# Mutations in a minibinder designed against a Marinococcus protein

The target is a pyridoxamine 5'-phosphate oxidase N-terminal domain-containing protein from Marinococcus, and the sequence used may be just one domain of it.

Target sequence: MASRVFDELPEEIVYLLKQEQYVTVSTINQKNSTPDIHAVSWVYASSSRMLRFAVDARASVMKNLRAAPGMAMTVIGGGTTYSIAGRGKILTTEVNGISFPLAIIEVEVVEVKDVMFYGSRMISGPVFEKTYDLEAADELDNKVLEAMKKTQ

The site comprises strand residues H38 and D56, loop residues R58, A59, S99, F100, Y132 and D133, and helical residues S60, E135, A136, E139, L140 and K143. The binder is a helical minibinder of 91 residues.

Starting binder sequence: RRSRRERFRRLKRRPLNQIEQIIRAIERRDDDDSIREGFNIFLALLELFSEDDFREFAREIKALFNEAIEEYKRDPEEALRKLRRLRRILR

The two are predicted to dock like this:
Amino acid sequence: MASRVFDELPEEIVYLLKQEQYVTVSTINQKNSTPDIHAVSWVYASSSRMLRFAVDARASVMKNLRAAPGMAMTVIGGGTTYSIAGRGKILTTEVNGISFPLAIIEVEVVEVKDVMFYGSRMISGPVFEKTYDLEAADELDNKVLEAMKKTQ
Amino acid sequence: RRSRRERFRRLKRRPLNQIEQIIRAIERRDDDDSIREGFNIFLALLELFSEDDFREFAREIKALFNEAIEEYKRDPEEALRKLRRLRRILR
């Protein structure tokens, strides 16, 4: 039987995360020690062991990551559901050319698990659409993606 | 083909709708993350004002908007008053 636990992202997930993708990010709420879940679309895998995501620098996920770097990300893709355990490091809270304070978090991948329930496979990934303006959304998304690629 | 006035009116339509949604979100006491995402959408919509005169207008609106939301958590009623004033300006 194939292993369900890996120490790096599968190749097809690295490819999937080269562009905007619906994912969830879970971080530790310090008030009650329970996980928070945040839906994120600005994600970028720089390698099989390193990925990035972006949020507003004032989002609640930032408070949680400052207190504790342990986090998880869920990716629905590759015919399954992956749980990515990692450690988040805040690279910046400000990006030139973006009208609001944007944070970029780098995630060191610790463990990847195929967590799909037995006897099933995922036949399609999540699909979403922008509800405001496609040109404004495309322009912002491109700026954020470029920032995630270029931030040291 | 389209008059300058018509293009300006079209550009204002979505920011006007967005500021209305922001006002309602603050009145409902939606969570901070959701409200701030609404702010970011408004700012993103203002980037569509690319012609010289429109860009100057958008810069002024952005300044007023940032002032209105600066302390929205501490003083939501003051933020709402400023946002409602900004809504009238956008009309």
């Amino acid at each position: 039987m194939a292993s369900r636990v890996f120490d790096e992202l599968p190749e097809e997930i690295v490819y999937l995360l080269k562009q905007e993708q619906y994912v969830t990010v879970s971080t530790i709420n310090q008030k009650n020690s329970t996980p928070d879940i945040h839906a994120v679309s600005w994600v970028y895998a720089s390698s099989s062991r390193m990925l990035r995501f972006a949020v507003d620098a004032r989002a609640s996920v930032m408070k949680n990551l400052r207190a504790a770097p342990g986090m998880a990300m869920t990716v629905i893709g590759g015919g399954t559901t992956y749980s990515i355990a990692g450690r988040g490091k805040i690279l910046t809270t400000e990006v030139n050319g973006i009208s609001f304070p944007l944070a970029i978090i780098e995630v060191e991948v610790v463990e990847v698990k195929d967590v799909m329930f037995y006897g099933s496979r995922m036949i399609s990934g999540p699909v979403f659409e922008k509800t405001y303006d496609l040109e404004a959304a495309d322009e912002l998304d491109n700026k954020v993606l470029e920032a995630m690629k270029k931030t040291q | 083909r389209r008059s300058r006035r018509e293009r300006f009116r079209r550009l204002k339509r979505r920011p006007l709708n967005q500021i209305e949604q922001i006002i309602r979100a603050i009145e409902r006491r939606d969570d901070d993350d959701s409200i701030r995402e609404g702010f970011n959408i408004f700012l993103a919509l203002l980037e569509l004002f690319s012609e010289d005169d429109f860009r100057e207008f958008a810069r002024e609106i952005k300044a007023l908007f940032n002032e209105a939301i600066e302390e929205y958590k501490r003083d939501p009623e003051e933020a709402l008053r400023k946002l409602r004033r900004l809504r009238r300006i956008l009309r």

All structures and binding outcomes here come from prediction, and none has been measured. Each trial mutates the working design, meaning the best binder so far, and is compared with it.

## Trial 1: E47D

E47D shortens an acidic side chain in the binder's helix 2. The starting design has no reliable placement on the target, so E47 has no assignable contacts. Carrying E47D, the binder is predicted to attach more firmly.

D47 hydrogen bonds to target S99 and forms a salt bridge with target K143. Aspartate keeps the charge of glutamate with less flexibility, which may make these partners easier to engage. The variant becomes the working design.

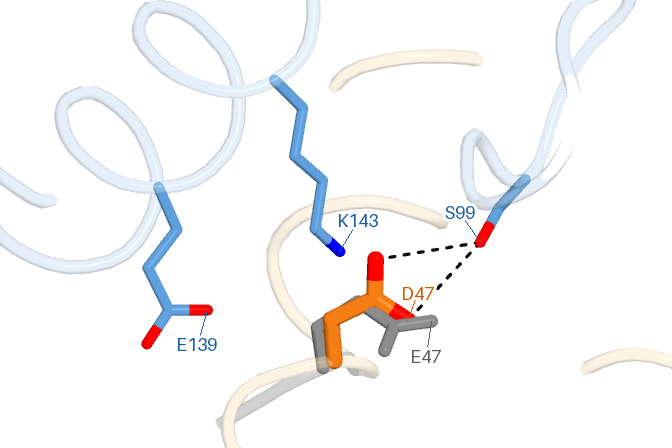
E47D beside target S99, E139 and K143, with the old side chain gray, the new one orange and target residues blue. Dashes in these pictures mark polar contacts in a single prediction; only those that persist from model to model count as bonds in the text.

## Trial 2: R36E

R36E reverses a charge in helix 2, where binder R36 lies against target R58 although both are positive. The mutation is predicted to weaken binding greatly.

The variant has no dependable pose. An acid might seem the natural partner for R58, but target D56 is also nearby and could repel it. R36 is retained.

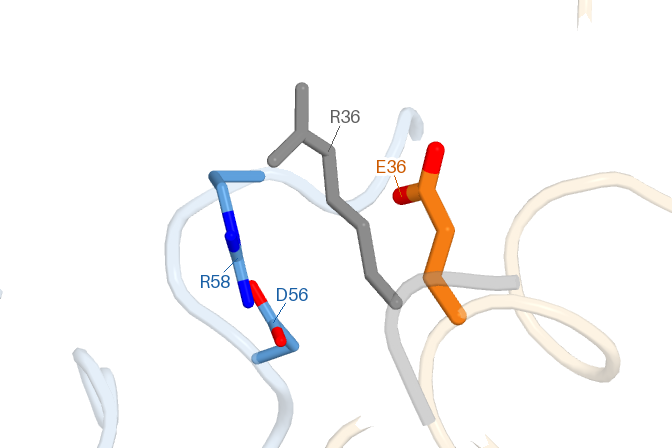
R36E with target D56 and R58.

## Trial 3: N40S/I41H

This trial changes neighbors in helix 2. Binder N40 hydrogen bonds to target D56 and rests on F100, while binder I41 packs against target Y132. The N40S/I41H variant is predicted to be a worse binder than the working design.

Its position on the target is uncertain. Serine may be too short to reach D56, and the more polar histidine may suit Y132 less well, but this trial cannot separate the effects. Neither mutation is kept.

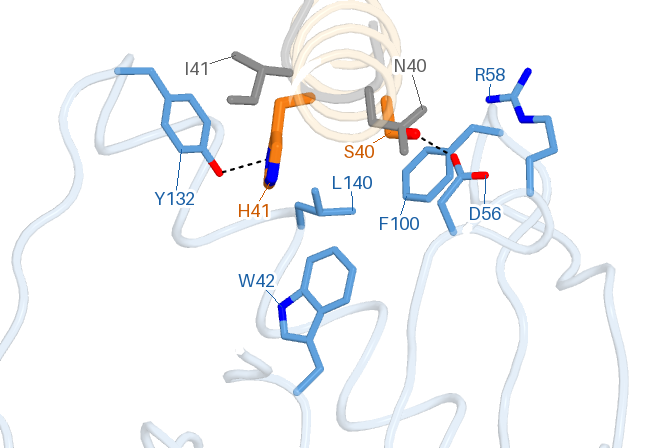
N40S/I41H among target W42, D56, R58, F100, Y132 and L140.

## Trial 4: K62L

K62L lies in helix 3, from which the binder's lysine hydrogen bonds to target S99. Carrying K62L, the design is expected to be a much weaker binder.

No well-defined complex emerges. Leucine's side chain cannot donate a hydrogen bond, so the loss of this link to the S99 loop is a plausible cause. K62 stays.

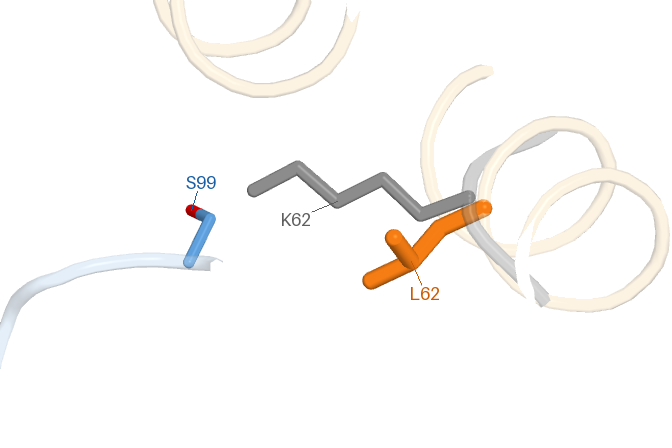
K62L near target S99, with the variant superimposed on the working design's pose.

## Trial 5: N40W/I41F

Aromatic rings replace binder N40, which contacts target D56 and F100, and binder I41, which contacts target Y132. N40W/I41F yields a far looser binder in the prediction.

The variant cannot be placed reliably. Although the target has rings of its own here, the added bulk may crowd them, and tryptophan is unlikely to reproduce the amide's bond to D56. Either mutation could be responsible, and both are discarded.

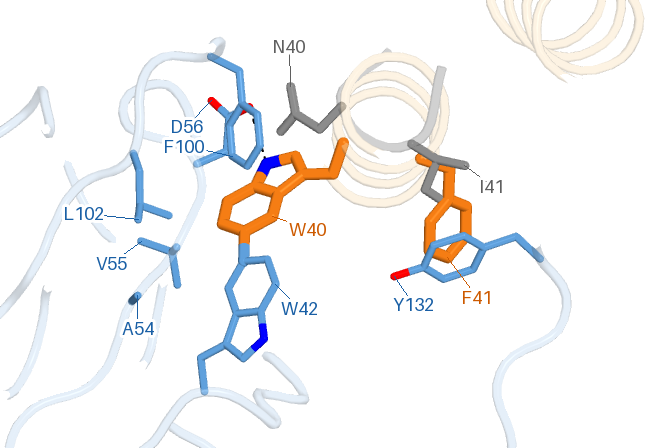
N40W/I41F amid target W42, A54, V55, D56, F100, L102 and Y132.

## Trial 6: L43V

L43V trims the helix 2 leucine that leans on target S99. The mutation seems to hurt predicted binding severely.

The binder no longer settles into a clear pose. Valine has less reach and is less favorable in a helix, so leucine's particular shape may matter more than hydrophobicity alone. L43 is retained.

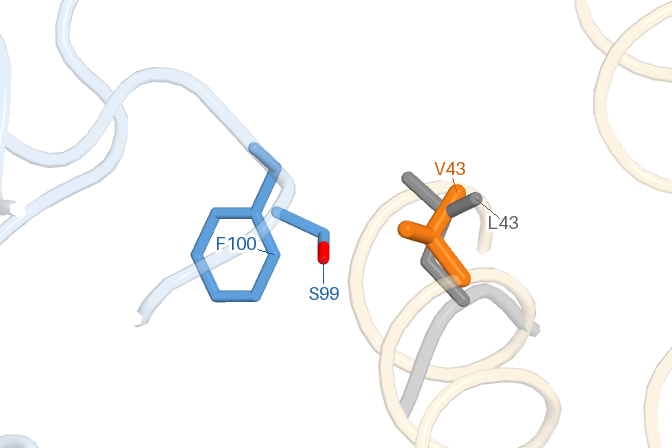
L43V next to target S99 and F100.

## Trial 7: A44K

A44K introduces a long, charged side chain in helix 2, where the binder's alanine only grazes target A136 and L140. Carrying A44K, the binder is predicted to attach far less firmly.

The resulting pose is unreliable. Alanine's light contact need not mean that there is spare room, and lysine may force both bulk and charge into a narrow, nonpolar space. A44 stays.

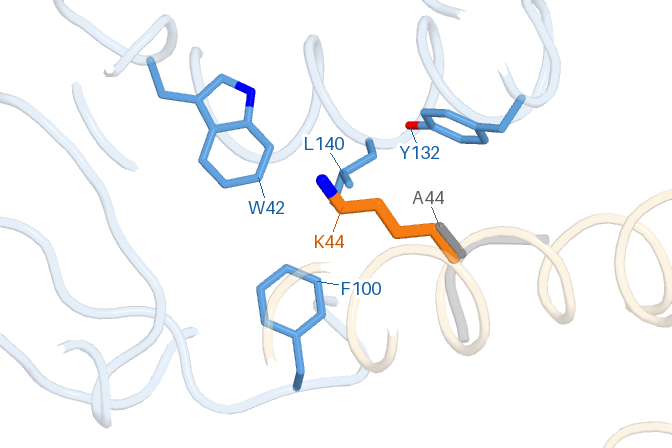
A44K with target W42, F100, Y132 and L140, the variant overlaid on the working design's pose.

## Trial 8: L43Y

L43Y puts a hydroxyl-bearing ring in place of the binder leucine that packs against target S99. The mutation is computed to weaken binding.

No trustworthy pose shows where the tyrosine would go. With both a smaller and a larger residue doing worse, the S99 loop appears to require a close match in shape. The working design is unchanged.

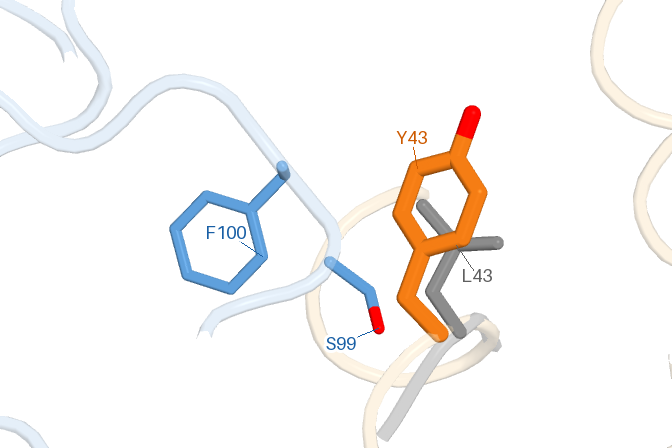
L43Y beside target S99 and F100.

## Trial 9: L45F

L45F enlarges a helix 2 residue that rests against target Y132 and D133. The variant is predicted to be a much worse binder than the working design.

Its placement is unresolved. A rigid phenyl ring may not fit where leucine does, despite the prospect of aromatic contact with Y132. L45 is kept.

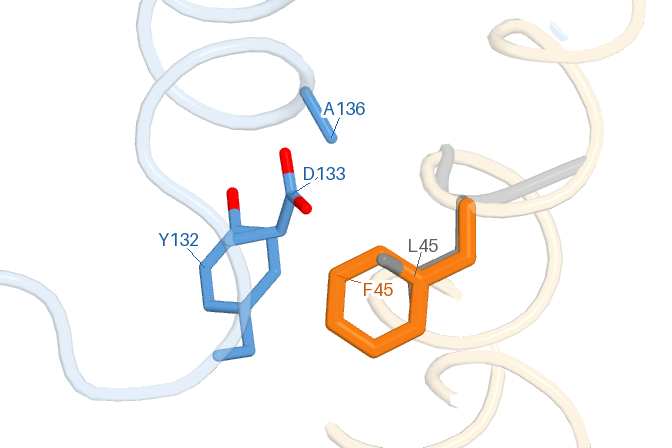
L45F near target Y132, D133 and A136, with the variant superimposed on the working design's pose.

## Trial 10: L43H

L43H offers a polar ring where binder L43 meets target S99. Carrying L43H, the design is probably a far weaker binder, according to the prediction.

The complex is again poorly defined. Histidine could in principle hydrogen bond to serine, but that possibility does not appear to compensate for losing leucine's fit. The mutation is dropped.

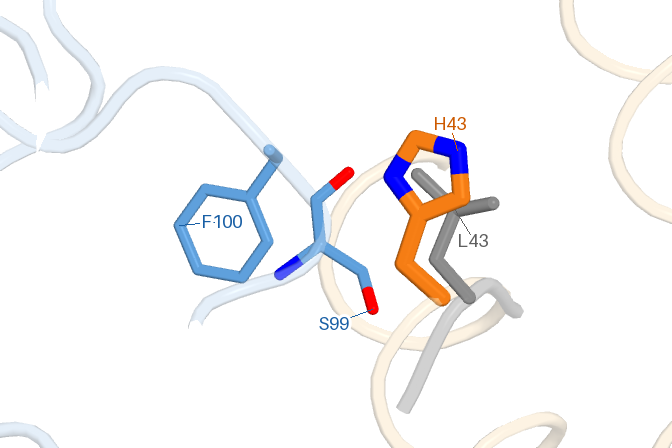
L43H with target S99 and F100, the variant overlaid on the working design's pose.

## Trial 11: N40S

N40S alone shortens the binder residue that hydrogen bonds to target D56 and packs against F100. It is predicted to yield a much looser binder.

No reliable pose remains. Replacing N40 is therefore enough to disrupt the modelled interface, probably because serine cannot span both partners. Why the loss was milder with I41H present is unexplained. N40 is retained.

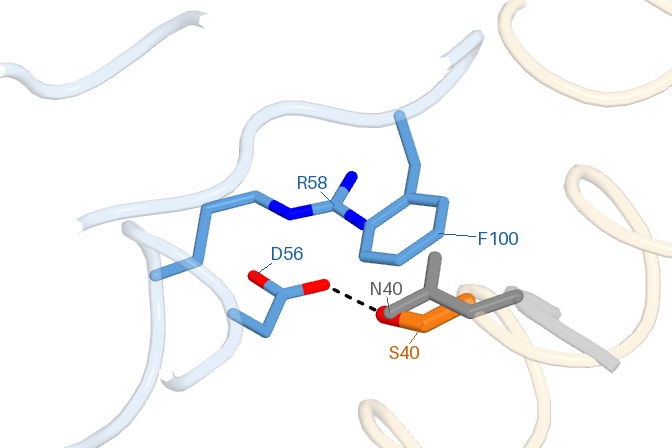
N40S with target D56, R58 and F100.

## Trial 12: D33E/L43Q

Both mutations lie in helix 2. Binder D33 hydrogen bonds to the side chain and backbone of target S60, and binder L43 lies against target S99. D33E/L43Q seems to hurt predicted binding badly.

The variant lacks a clear placement. Glutamate may overshoot S60, while glutamine replaces a leucine that has tolerated no substitution so far. Their separate effects are unknown, and neither is adopted.

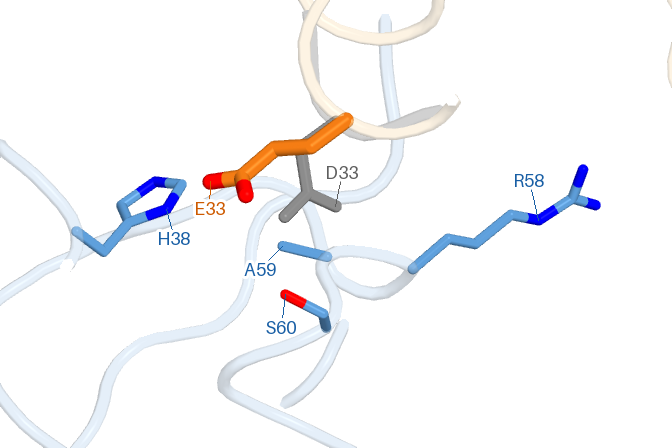
D33E near target H38, R58, A59 and S60, with the variant superimposed on the working design's pose.

## Trial 13: N17R/R36Y

Binder N17, in helix 1, has no persistent target contact, while binder R36 presses against the like-charged target R58. Carrying N17R/R36Y, the binder is predicted to attach far more firmly.

Y36 packs against R58, binder N40 gains a hydrogen bond to R58, and R17 makes no lasting contact. A neutral ring can lie against arginine without repelling it and, unlike glutamate, would not repel target D56. This makes R36Y the likelier contributor, although neither mutation is tested alone. Both enter the working design.

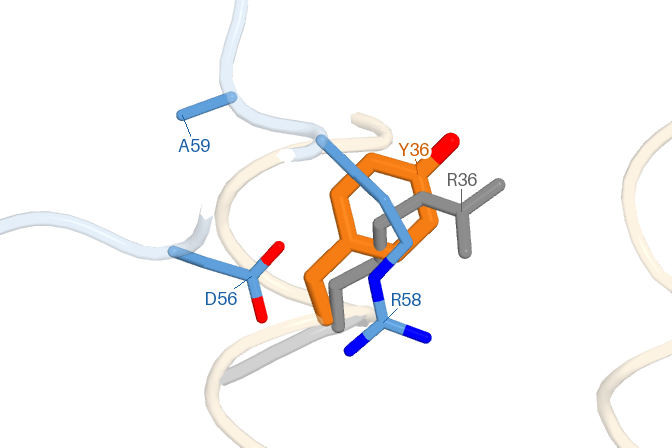
R36Y with target D56, R58 and A59.

## Trial 14: Y36F/D47E

Y36F removes the hydroxyl from the binder ring on target R58, and D47E lengthens the binder acid that hydrogen bonds to target S99. The pair is predicted to weaken binding greatly.

F36 packs against D56 and R58, while E47 touches S99 without hydrogen bonding. Elsewhere, binder R14 gains a salt bridge to target E135, and binder A44 meets L140. Binder L45 trades Y132 for A136, and packing is lost between R14 and target D133 and between binder D33 and target S60.

The lost S99 bond agrees with the earlier preference for aspartate, but the missing hydroxyl may also matter. Y36 and D47 are retained.

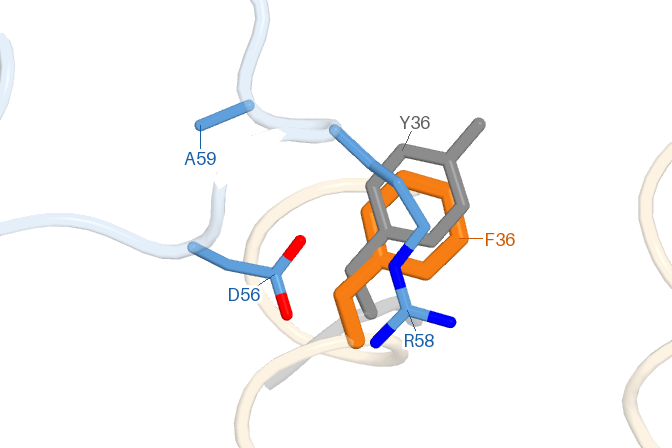
Y36F with target D56, R58 and A59.

## Trial 15: L45V

L45V shortens the binder side chain that contacts target Y132 and D133. The variant is predicted to be a worse binder than the working design.

V45 packs against D133 and A136 but no longer Y132. Binder R14 gains a salt bridge to E135, Y36 touches D56 and A44 touches L140, while R14 and D33 lose their packing on D133 and S60, respectively. The shorter side chain may let the binder shift into a poorer fit in this background. L45 stays.

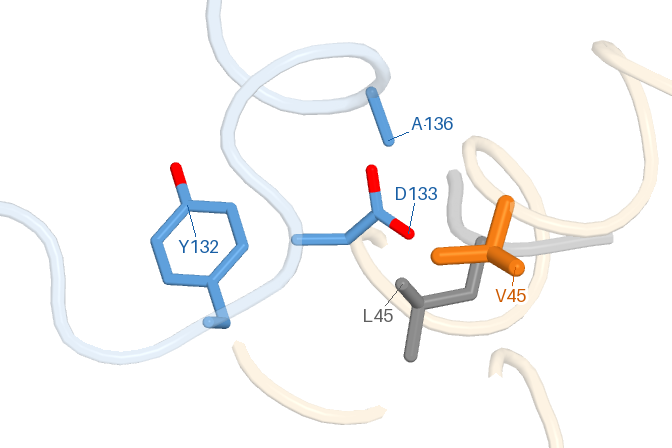
L45V beside target Y132, D133 and A136.

## Trial 16: A44F/L45W

Large rings replace binder A44, which lightly brushes target Y132, A136 and L140, and binder L45, which packs against Y132 and D133. Carrying A44F/L45W, the design is expected to be a much weaker binder.

F44 contacts target F100, E139, L140 and K143, and W45 contacts D133 and A136. Binder Q21 gains a hydrogen bond to the backbone of target T131. However, binder R14, D33 and L43 lose their packing on D133, S60 and S99, respectively. Together the rings may wedge helix 2 out of position, so that new contacts cost established ones. Both are discarded.

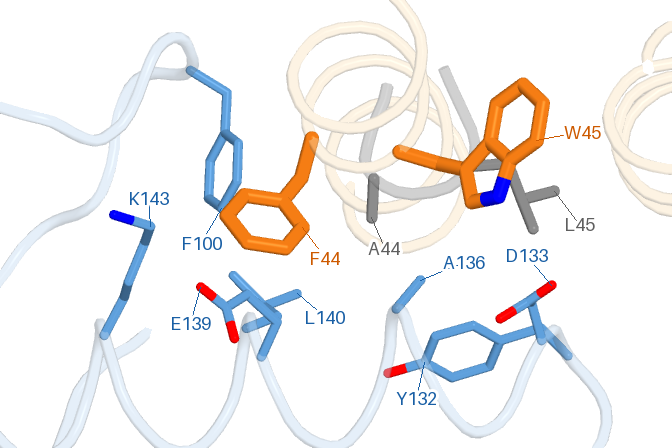
A44F/L45W among target F100, Y132, D133, A136, E139, L140 and K143.

## Trial 17: R14P

R14P lies in helix 1. The binder's arginine hydrogen bonds to the backbone of target Y132, forms a salt bridge with D133 and packs against both. The mutation is predicted to yield a tighter binder.

P14 only skims D133. In helix 2, however, binder A44 now packs against L140, D47 regains its salt bridge with K143, and L48 packs against D133. The local contacts do not explain the gain, but removing the long arginine or stiffening the backbone may let helix 2 seat better. R14P joins the working design.

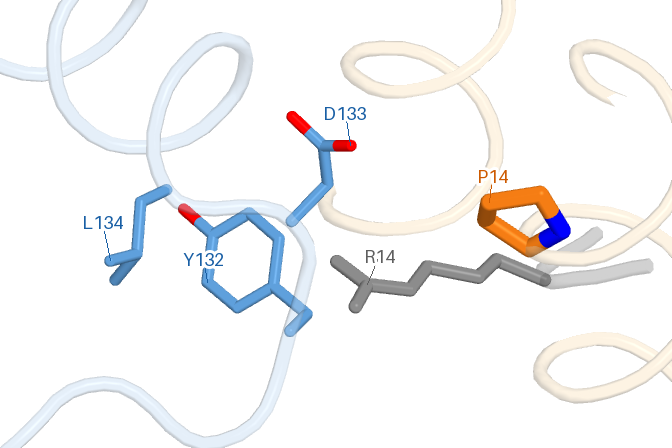
R14P near target Y132, D133 and L134.

## Trial 18: L45V/F49Y

Binder L45 rests on target Y132, and binder F49, in the loop after helix 2, has no consistent target contact. L45V/F49Y seems roughly neutral for predicted binding.

V45 only brushes Y132, D133 and A136, Y49 just reaches D133, and binder D47 loses its salt bridge with K143. The contacts do not explain why valine is tolerated here. Either F49Y or the presence of P14 could offset its earlier cost. The working design is unchanged.

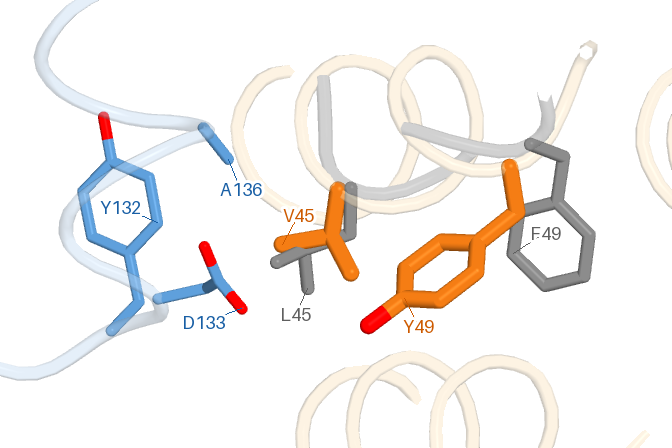
L45V/F49Y with target Y132, D133 and A136.

## The final design and what the target favors

The best design is that of trial 17, which carries R14P/N17R/R36Y/E47D. It is predicted to bind far better than the starting design, with a confidently modelled interface.

Final binder sequence: RRSRRERFRRLKRPPLRQIEQIIRAIERRDDDDSIYEGFNIFLALLDLFSEDDFREFAREIKALFNEAIEEYKRDPEEALRKLRRLRRILR

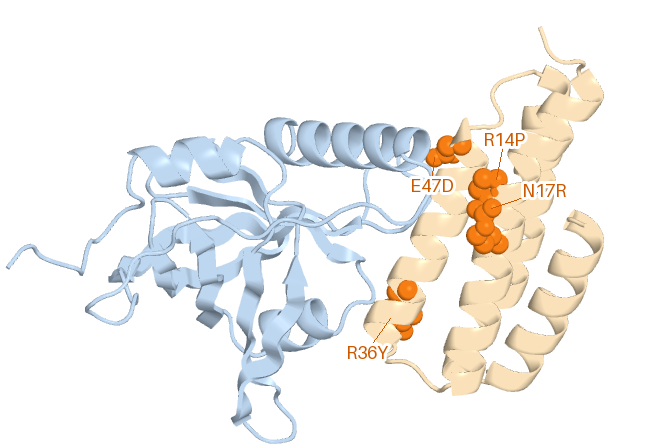
The whole final complex, with the target pale blue, the binder pale orange and side chains that differ from the start as orange spheres.

The predictions favor a binder whose helix 2 carries the interface through precisely sized side chains. At one end, binder D33 hydrogen bonds to target S60 and rests on A59. The neutral ring of Y36 lies against target D56 and R58, and the amide of N40 hydrogen bonds to both while touching F100. At the target's S99 loop, the preferred binder residues are leucine at 43 for packing, lysine at 62 in helix 3 for a hydrogen bond, and aspartate at 47, which bonds to S99 and pairs with target K143.

The remaining packing comes from aliphatic binder residues. I41 and L45 meet target Y132, the small A44 meets L140, and L48 lies along D133, E135 and A136. The preference for isoleucine at 41 rests only on combined mutations, and position 48 is untested.

The predictions argue against an acid at 36, serine at 40, replacing L43 or K62, glutamate at 47, and added bulk at 44 or 45. They also favor proline over arginine at 14, despite the arginine's salt bridge, which suggests that the fit of helix 2 as a whole matters more than an extra contact beside it.